Scientist: The target is the cyanophage baseplate Pam3 plug gp18 domain-containing protein from Erwiniaceae.

Its sequence is: MTITEIPLTPDNQLFDISINNIDYKMRIIWRESGWFLDLQNSDGADIIAGIPLVTGADLVAQYAYLQLGFGLWLFSDSSGNTAPGQYDLGYTAHLCIITEAA

The starting minibinder is: NNGGPILKPAEAKRAMNELFDRLFAMAQAAKTLRQLNRIERRLEREHAQLDKRITDPDLRRLLKFMLRYLKALINLFRAAIRAANGGGDDDDQ

Structure prediction before any mutation:
């Protein structure tokens, strides 16, 4: 089992990422008072849309039926912080991938 | 040296993965809250020992996140044990 950080910035962003040799796109958007994640296939179609970026749980736990083969976790440098502020993403809030060892 | 010599990055990553796998397997197999409490104390000790042997700043950050992740999983396993035991016997302690 491994943990890898996805390097983010506090900006709306869309990027390609390979997880377990499968290509995805991730879209990160600030909406009103929170950061949200869309996980997309390599063609840009949504697999899961509107995942709130919060700490304390696997962000894809309720999507186990998709059999993604990885978990997503947000960690804050501050132990009391449940959701990152607009400028925290990539600085004090860190998105990580949890994968099984190959 | 309290825990051994400084690990090279590849050695450190292997030691982190081995710690992760071992403690995760122990926590997943636990049947009681007392077992999970022992596993958490062991996690804290082994993490502290490994932390002293890693100097790469990116790996040190990942080791901290690994600790938080395993503690969160232990709490989920506690919740599952409490639910199986009728919803609260250990909550009153």
């Amino acid at each position: 089992m491994t943990i890898t950080e996805i390097p983010l910035t506090p900006d709306n962003q869309l990027f390609d990422i390979s997880i377990n040799n499968i290509d995805y796109k991730m879209r990160i958007i600030w909406r009103e008072s929170g950061w949200f994640l869309d996980l997309q296939n390599s063609d840009g179609a949504d697999i899961i849309a509107g995942i709130p970026l919060v700490t304390g749980a696997d962000l894809v736990a309720q999507y186990a039926y998709l059999q993604l083969g990885f978990g997503l976790w947000l960690f804050s440098d501050s132990s009391g912080n449940t959701a990152p502020g607009q400028y925290d993403l990539g600085y004090t809030a860190h998105l990580c991938i949890i994968t099984e060892a190959a | 040296n309290n825990g051994g010599p400084i690990l090279k990055p590849a050695e450190a990553k292997r030691a982190m993965n081995e710690l992760f796998d071992r403690l995760f397997a122990m926590a997943q197999a636990a049947k009681t809250l007392r077992q999970l409490n022992r596993i958490e104390r062991r996690l804290e000790r082994e993490h502290a020992q490994l932390d002293k042997r890693i100097t790469d700043p990116d790996l040190r950050r990942l080791l901290k996140f690994m600790l938080r992740y395993l503690k969160a999983l232990i709490n989920l396993f506690r919740a599952a044990i409490r639910a199986a035991n009728g919803g609260g016997d250990d909550d009153d302690q």

All structures and effects on binding here are computed predictions, not laboratory measurements.

Does binding get worse or better with the binder edits F20->K, L62->H and Y69->M together?

Colleague: Worse, the prediction says. In the starting design, binder F20 rests on target M1, L62 on target I3, and Y69 on target W73 and I98. The variant cannot be placed reliably, so its contacts are unknown. Disturbing these largely nonpolar pairings probably costs it, but no single edit can be blamed.

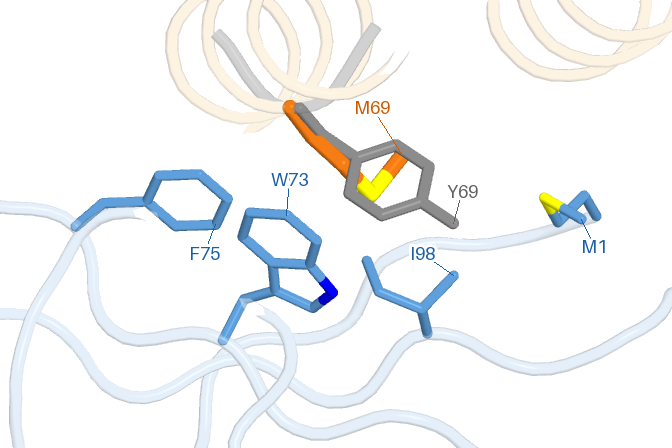
Y69->M near target M1, W73, F75 and I98, with the variant overlaid on the earlier pose; the old side chain is gray, the new one orange and target residues blue. Here and below, any dashes link polar atoms that lie close in one sampled model; a bond that most other predictions lack is treated as absent in the text.

Scientist: Would F20->L help or hurt the interaction?

Colleague: It is predicted to help a great deal, and this variant becomes the incumbent. On the binder's first helix, leucine keeps the contact with target M1 and adds target T2, which binder N17 now touches too. In this pose, a smaller hydrophobic side chain may settle against the target's N-terminus more easily than a ring.

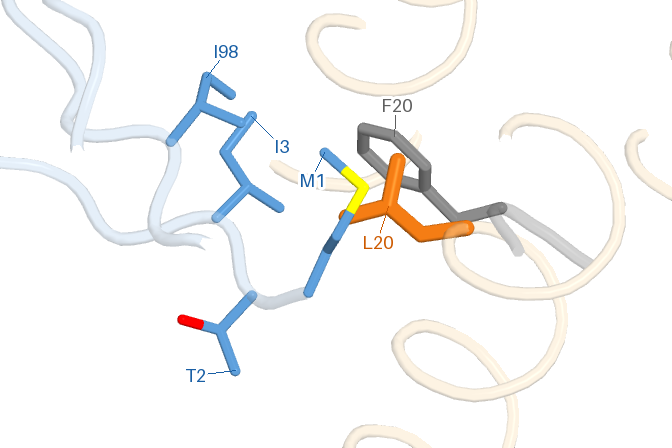
F20->L beside target M1, T2, I3 and I98.

Scientist: True or false: relative to the incumbent, R61->T would favor binding.

Colleague: False; it is expected to disfavor binding. R61, on the binder's third helix, forms a salt bridge with target E5. Threonine is short and uncharged, and makes no lasting contact. A new bridge between binder K64 and target D77 apparently does not make up the loss.

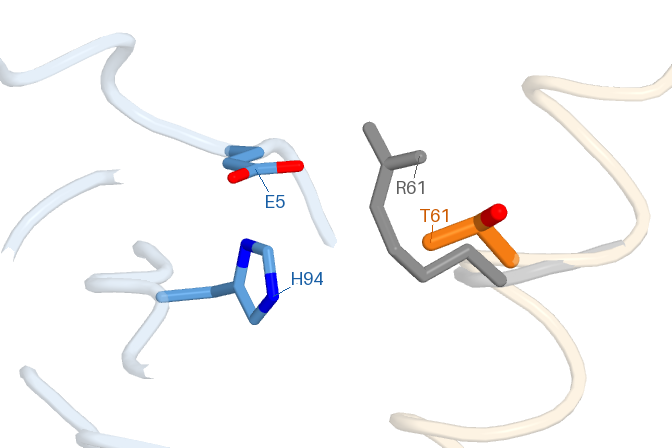
R61->T with target E5 and H94.

Scientist: Does the L62->E variant gain or lose affinity?

Colleague: It loses predicted affinity. In the incumbent, this third-helix leucine lies against target T4, whereas glutamate only grazes target I3. Other contacts appear, including a salt bridge from binder R68 to target D77, but a charge in place of nonpolar packing seems to cost more in this setting.

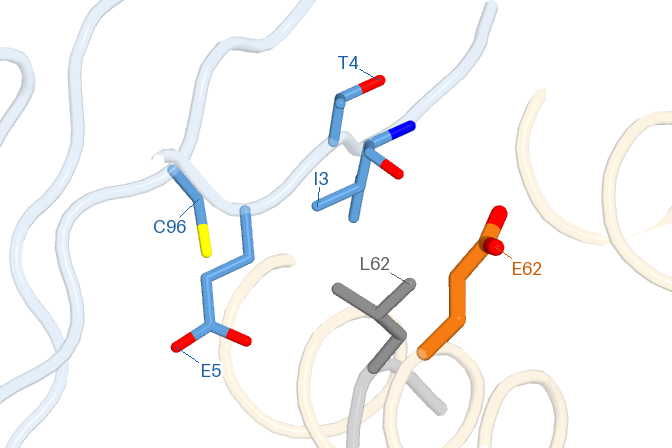
L62->E near target I3, T4, E5 and C96.

Scientist: Does the M66->L variant hold onto the target as well as before?

Colleague: Yes, about as well in the prediction, so the incumbent stays. Leucine sits more fully against target I3, which the third-helix methionine only brushes, and binder R61 picks up target H94. Added contact need not mean a better design.

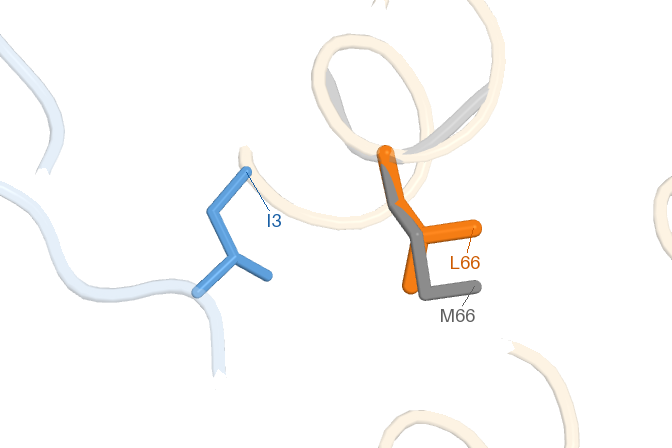
M66->L beside target I3.

Scientist: How would you characterise L20->P, R68->A and A72->I together?

Colleague: Impaired binding, as modelled. Proline keeps target M1 but loses T2, and it tends to distort helices. Binder F24 also leaves target M1. On the third helix, alanine still touches target F75 but cannot make arginine's hydrogen bond to the target S76 backbone, while isoleucine reaches target G56 as well as W73. The separate effects cannot be untangled.

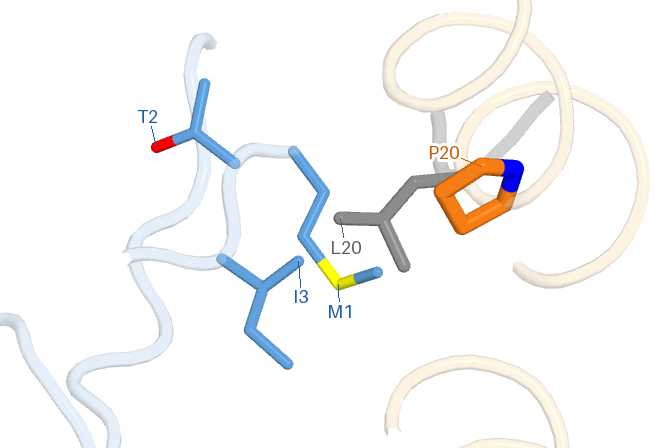
L20->P beside target M1, T2 and I3.

Scientist: Is binding worse or better with R61->E, Y69->L and A72->Q?

Colleague: Far worse, by the prediction. No dependable pose emerges, so I can only reason from the incumbent. Glutamate would face the like charge of target E5. Leucine replaces a tyrosine spanning target M1, W73, F75 and I98, and glutamine puts a longer, polar group where alanine meets target W73. Any of these could contribute.

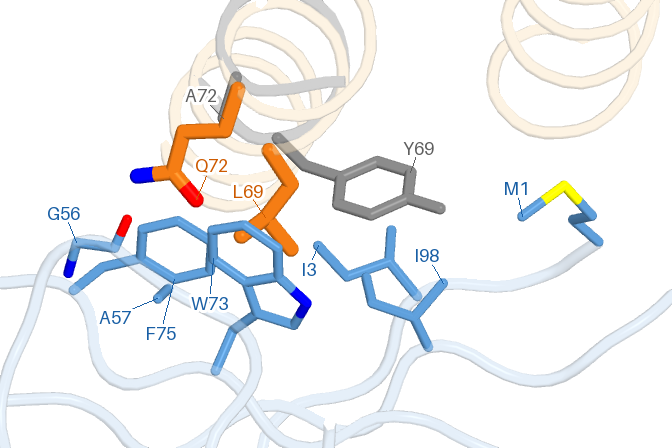
Y69->L and A72->Q overlaid on the earlier pose, near target residues including M1, W73, F75 and I98.

Scientist: Would R61->K, L62->A and F65->W help or hurt?

Colleague: They are expected to hurt badly. Lysine keeps the positive charge but not the bridge to target E5, and alanine loses leucine's contact with target T4. On the same helix, tryptophan retains target F75, H94 and C96 and adds I3 and E5. Either the larger ring fits poorly or its reach cannot offset the neighbouring losses.

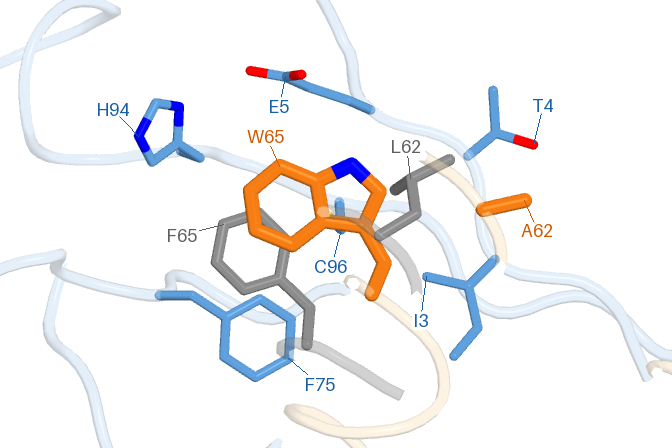
F65->W and L62->A with target I3, T4, E5, F75, H94 and C96.

Scientist: True or false: L76->Q would favor binding.

Colleague: True, in the prediction, and the incumbent now carries it along with F20->L. Neither leucine nor glutamine at this third-helix position touches the target consistently here, so the contacts do not explain the gain.

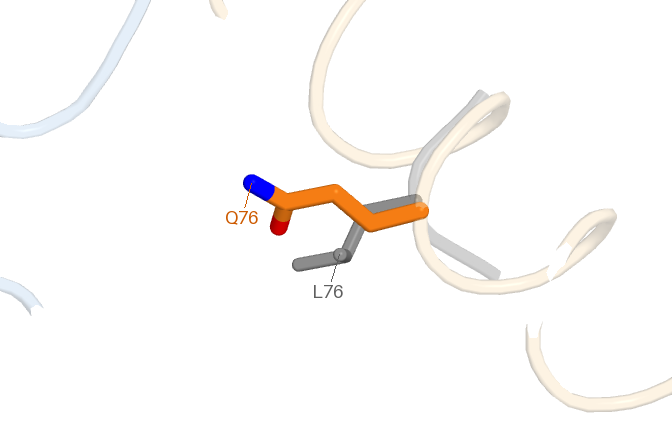
L76->Q, with no target residue near enough to show.

Scientist: Does the variant with L20->A, D21->N and R61->V gain or lose affinity?

Colleague: It loses a great deal of predicted affinity, and its placement is uncertain. In the incumbent, L20 covers target M1 and T2, neighbouring D21 hydrogen-bonds to the target M1 backbone, and R61 meets target E5 and H94. Trimming the leucine and removing both charges plausibly weakens the hold of both helices at once.

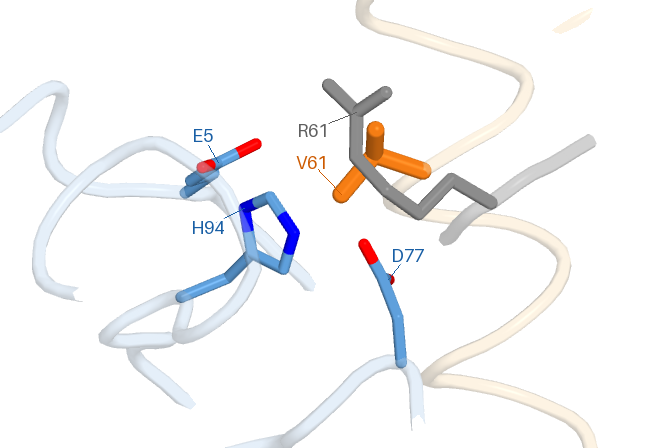
R61->V near target E5, D77 and H94.

Scientist: With L20->F, L62->E and F77->L, does the binder hold on as well as before?

Colleague: No, it is predicted to hold on far less well, with no trustworthy pose. The incumbent's L20 touches target M1 and T2, and its L62 touches target I3, while F77 on the third helix has no stable target partner. The earlier single edits cast suspicion on positions 20 and 62, though F77->L could also affect the binder's own packing.

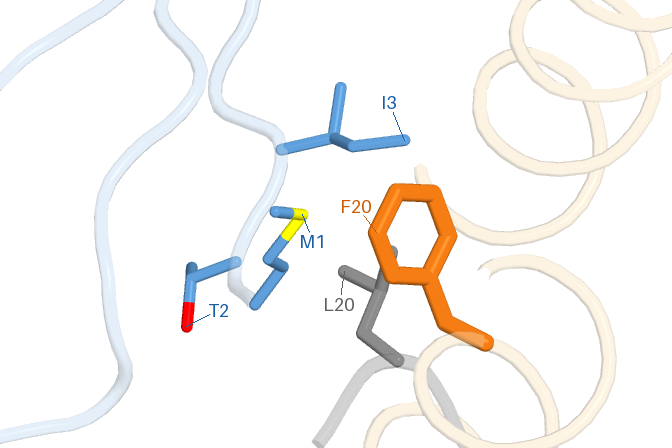
L20->F near target M1, T2 and I3.

Scientist: What is the binding outcome of L62->E alone, now that the binder has Q76?

Colleague: Severely impaired binding, as computed. Glutamate gives up leucine's contact with target I3, and the binder shifts. Its R61 loses the bridge to target E5, and its F65 leaves target F75 and C96. Binder R68 finds target D77 and H94, but that appears a poor exchange.

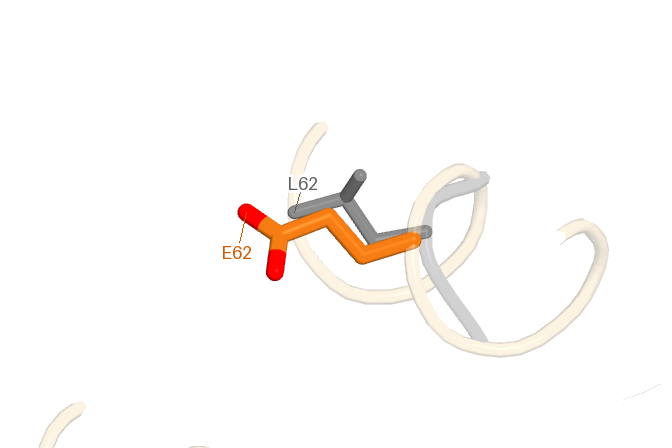
L62->E with the old binder overlaid on the new pose and no target residue near enough to show.

Scientist: Does binding get worse or better with L20->F alone?

Colleague: Far worse, according to the prediction. Both side chains touch target M1 and T2, so the contacts alone do not say why. The result does mirror the earlier gain from F20->L: with these surrounding residues, leucine is preferred.

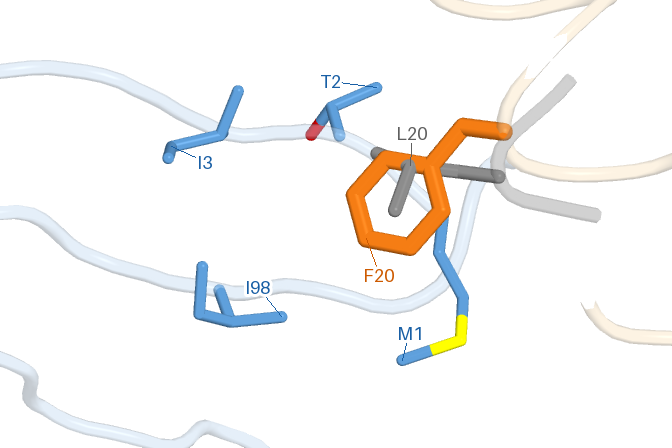
L20->F with target M1, T2, I3 and I98.

Scientist: Would L20->S help or hurt?

Colleague: It is predicted to hurt greatly. Serine touches target M1 and hydrogen-bonds to its backbone, but no longer reaches target T2, and binder F24 comes off target M1. A small polar group seems a poor substitute for leucine's nonpolar surface, even with a hydrogen bond added.

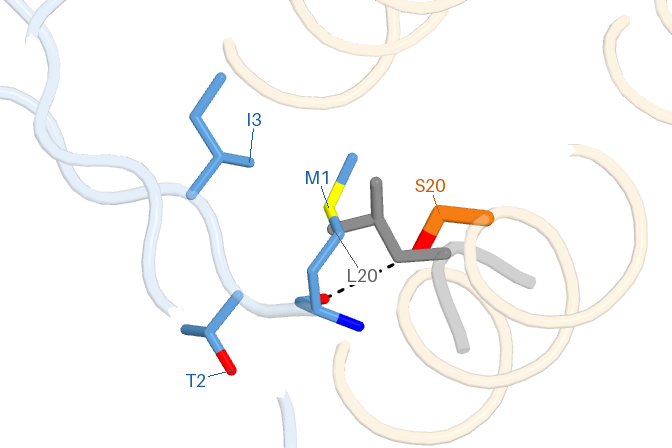
L20->S beside target M1, T2 and I3.

Scientist: True or false: L62->F would favor binding.

Colleague: False; it strongly disfavors modelled binding. Although larger, phenylalanine only skims target I3, where leucine sits snugly, and binder L20 loses target T2. Hydrophobicity is evidently not enough here, and the rigid ring may be an awkward shape beside this target strand.

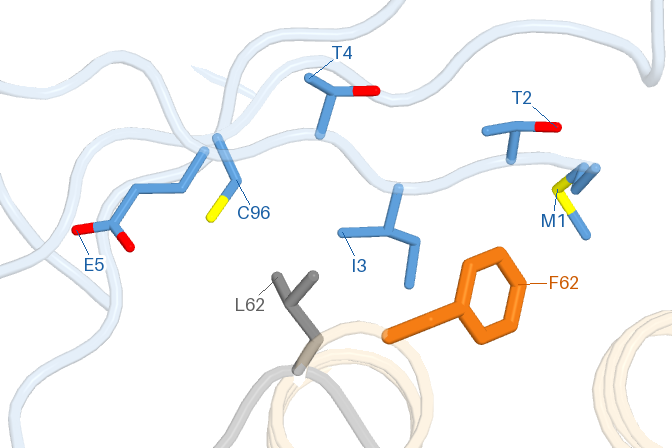
L62->F near target M1 through E5 and C96.

Scientist: Does the variant with D21->T, R61->E and A72->L gain or lose affinity?

Colleague: Its expected affinity falls sharply, and no clear binding arrangement is found. The edits replace the aspartate that bonds to the target M1 backbone, reverse the charge facing target E5, and add bulk against target W73. Both variants containing R61->E fare badly, which fits charge repulsion, but neither isolates it.

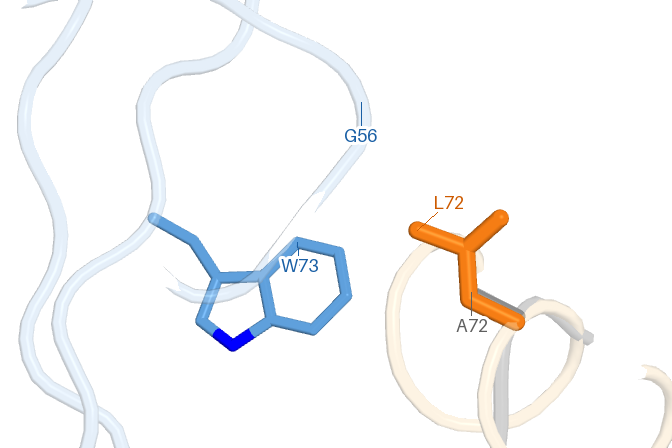
A72->L overlaid on the earlier pose, near target G56 and W73.

Scientist: Does the N17->E variant hold on as well as the incumbent?

Colleague: No, less well in the prediction. Asparagine and glutamate at this first-helix position both lie against target T2, so the contacts leave the loss unexplained. The extra length or negative charge may be unwelcome.

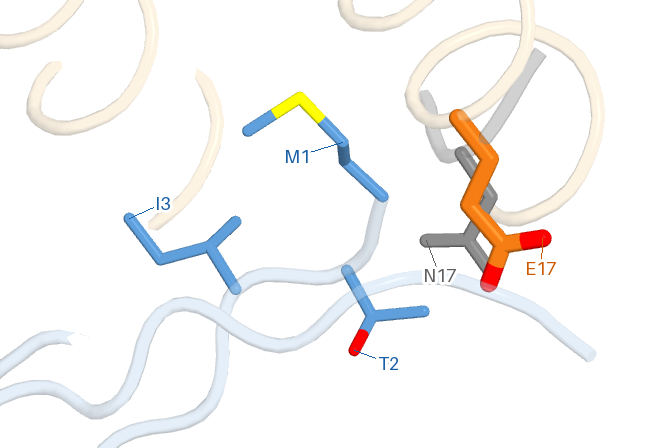
N17->E beside target M1, T2 and I3.

Scientist: How would you characterise L20->F, L62->E and R68->M together?

Colleague: Improved binding, as predicted, and this variant becomes the incumbent. The binder moves to a different pose. Its E62 lies against target I3 and hydrogen-bonds to that residue's backbone. Its M68 keeps target F75 but gives up arginine's bond to the target S76 backbone, and its F20 touches target M1 without T2.

Binder N17, D21 and F24 let go of the target's N-terminus. Instead, binder K13 hydrogen-bonds to target T2 and the M1 backbone, and binder K64 bridges to target D77.

L20->F and L62->E each hurt alone, and they also fare badly together with F77->L. Replacing R68 may permit a pose that suits them, but R68->M never appears alone, so the gain belongs to the combination.

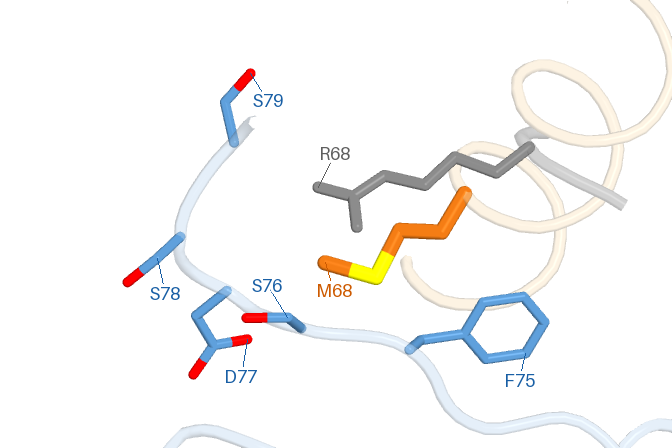
R68->M near target F75, S76, D77, S78 and S79.

Scientist: Is binding worse or better with F65->L?

Colleague: Worse, as modelled. The incumbent's F65 spreads across target I3, E5, F75, H94 and C96. Leucine keeps only I3 and C96, and binder E62 loses its packing against target I3. A broad aromatic face probably spans this part of the target better than a short branched side chain.

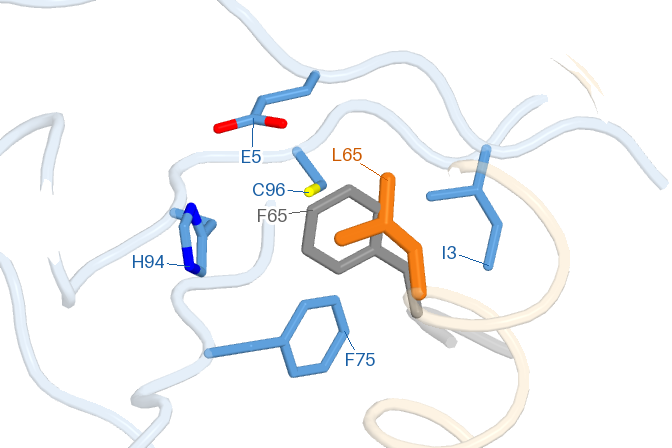
F65->L with target I3, E5, F75, H94 and C96.

Scientist: Which design comes out best overall?

Colleague: The one that differs from the start by L62->E, R68->M and L76->Q, with position 20 back at phenylalanine. It is predicted to bind far better than the start, and its interface is modelled with confidence.

Its sequence is: NNGGPILKPAEAKRAMNELFDRLFAMAQAAKTLRQLNRIERRLEREHAQLDKRITDPDLRRELKFMLMYLKALINQFRAAIRAANGGGDDDDQ

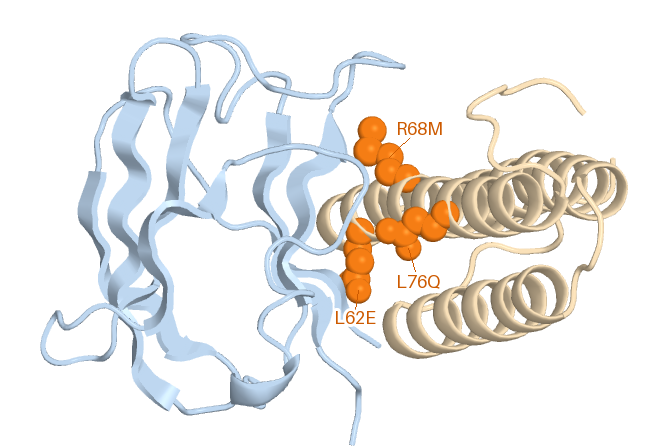
The whole final complex, with the target pale blue, the binder pale orange and side chains that differ from the start as orange spheres.

Scientist: So what does this target want from a binder?

Colleague: The predictions favor a helix that lays nonpolar side chains across the target's strands. At the centre are the binder's aromatic F65, on target I3, E5, F75, H94 and C96, and Y69, on target M1, I3, W73, F75 and I98. Around them, binder M66 meets target M1 and I3, M68 meets target F75, and the small A72 joins L73 against target W73.

Polar contacts border that patch. Arginine is favored at binder position 61, opposite target E5, and binder K64 pairs with target D77. Glutamine is favored over leucine at 76, and in the final pose it hydrogen-bonds to the target G56 backbone.

At the target's N-terminus, the preference depends on the pose. With binder R68, leucines do best at 20 and 62. The best design instead combines F20, E62 and M68, with binder K13 and E62 bonding to the target backbone, so those three choices are best kept as a set.

The predictions argue against losing R61, shrinking F65 to leucine, or introducing serine at 20, phenylalanine at 62 or glutamate at 17. Replacing Y69 or enlarging A72 also looks unfavorable, though that evidence comes only from combined edits.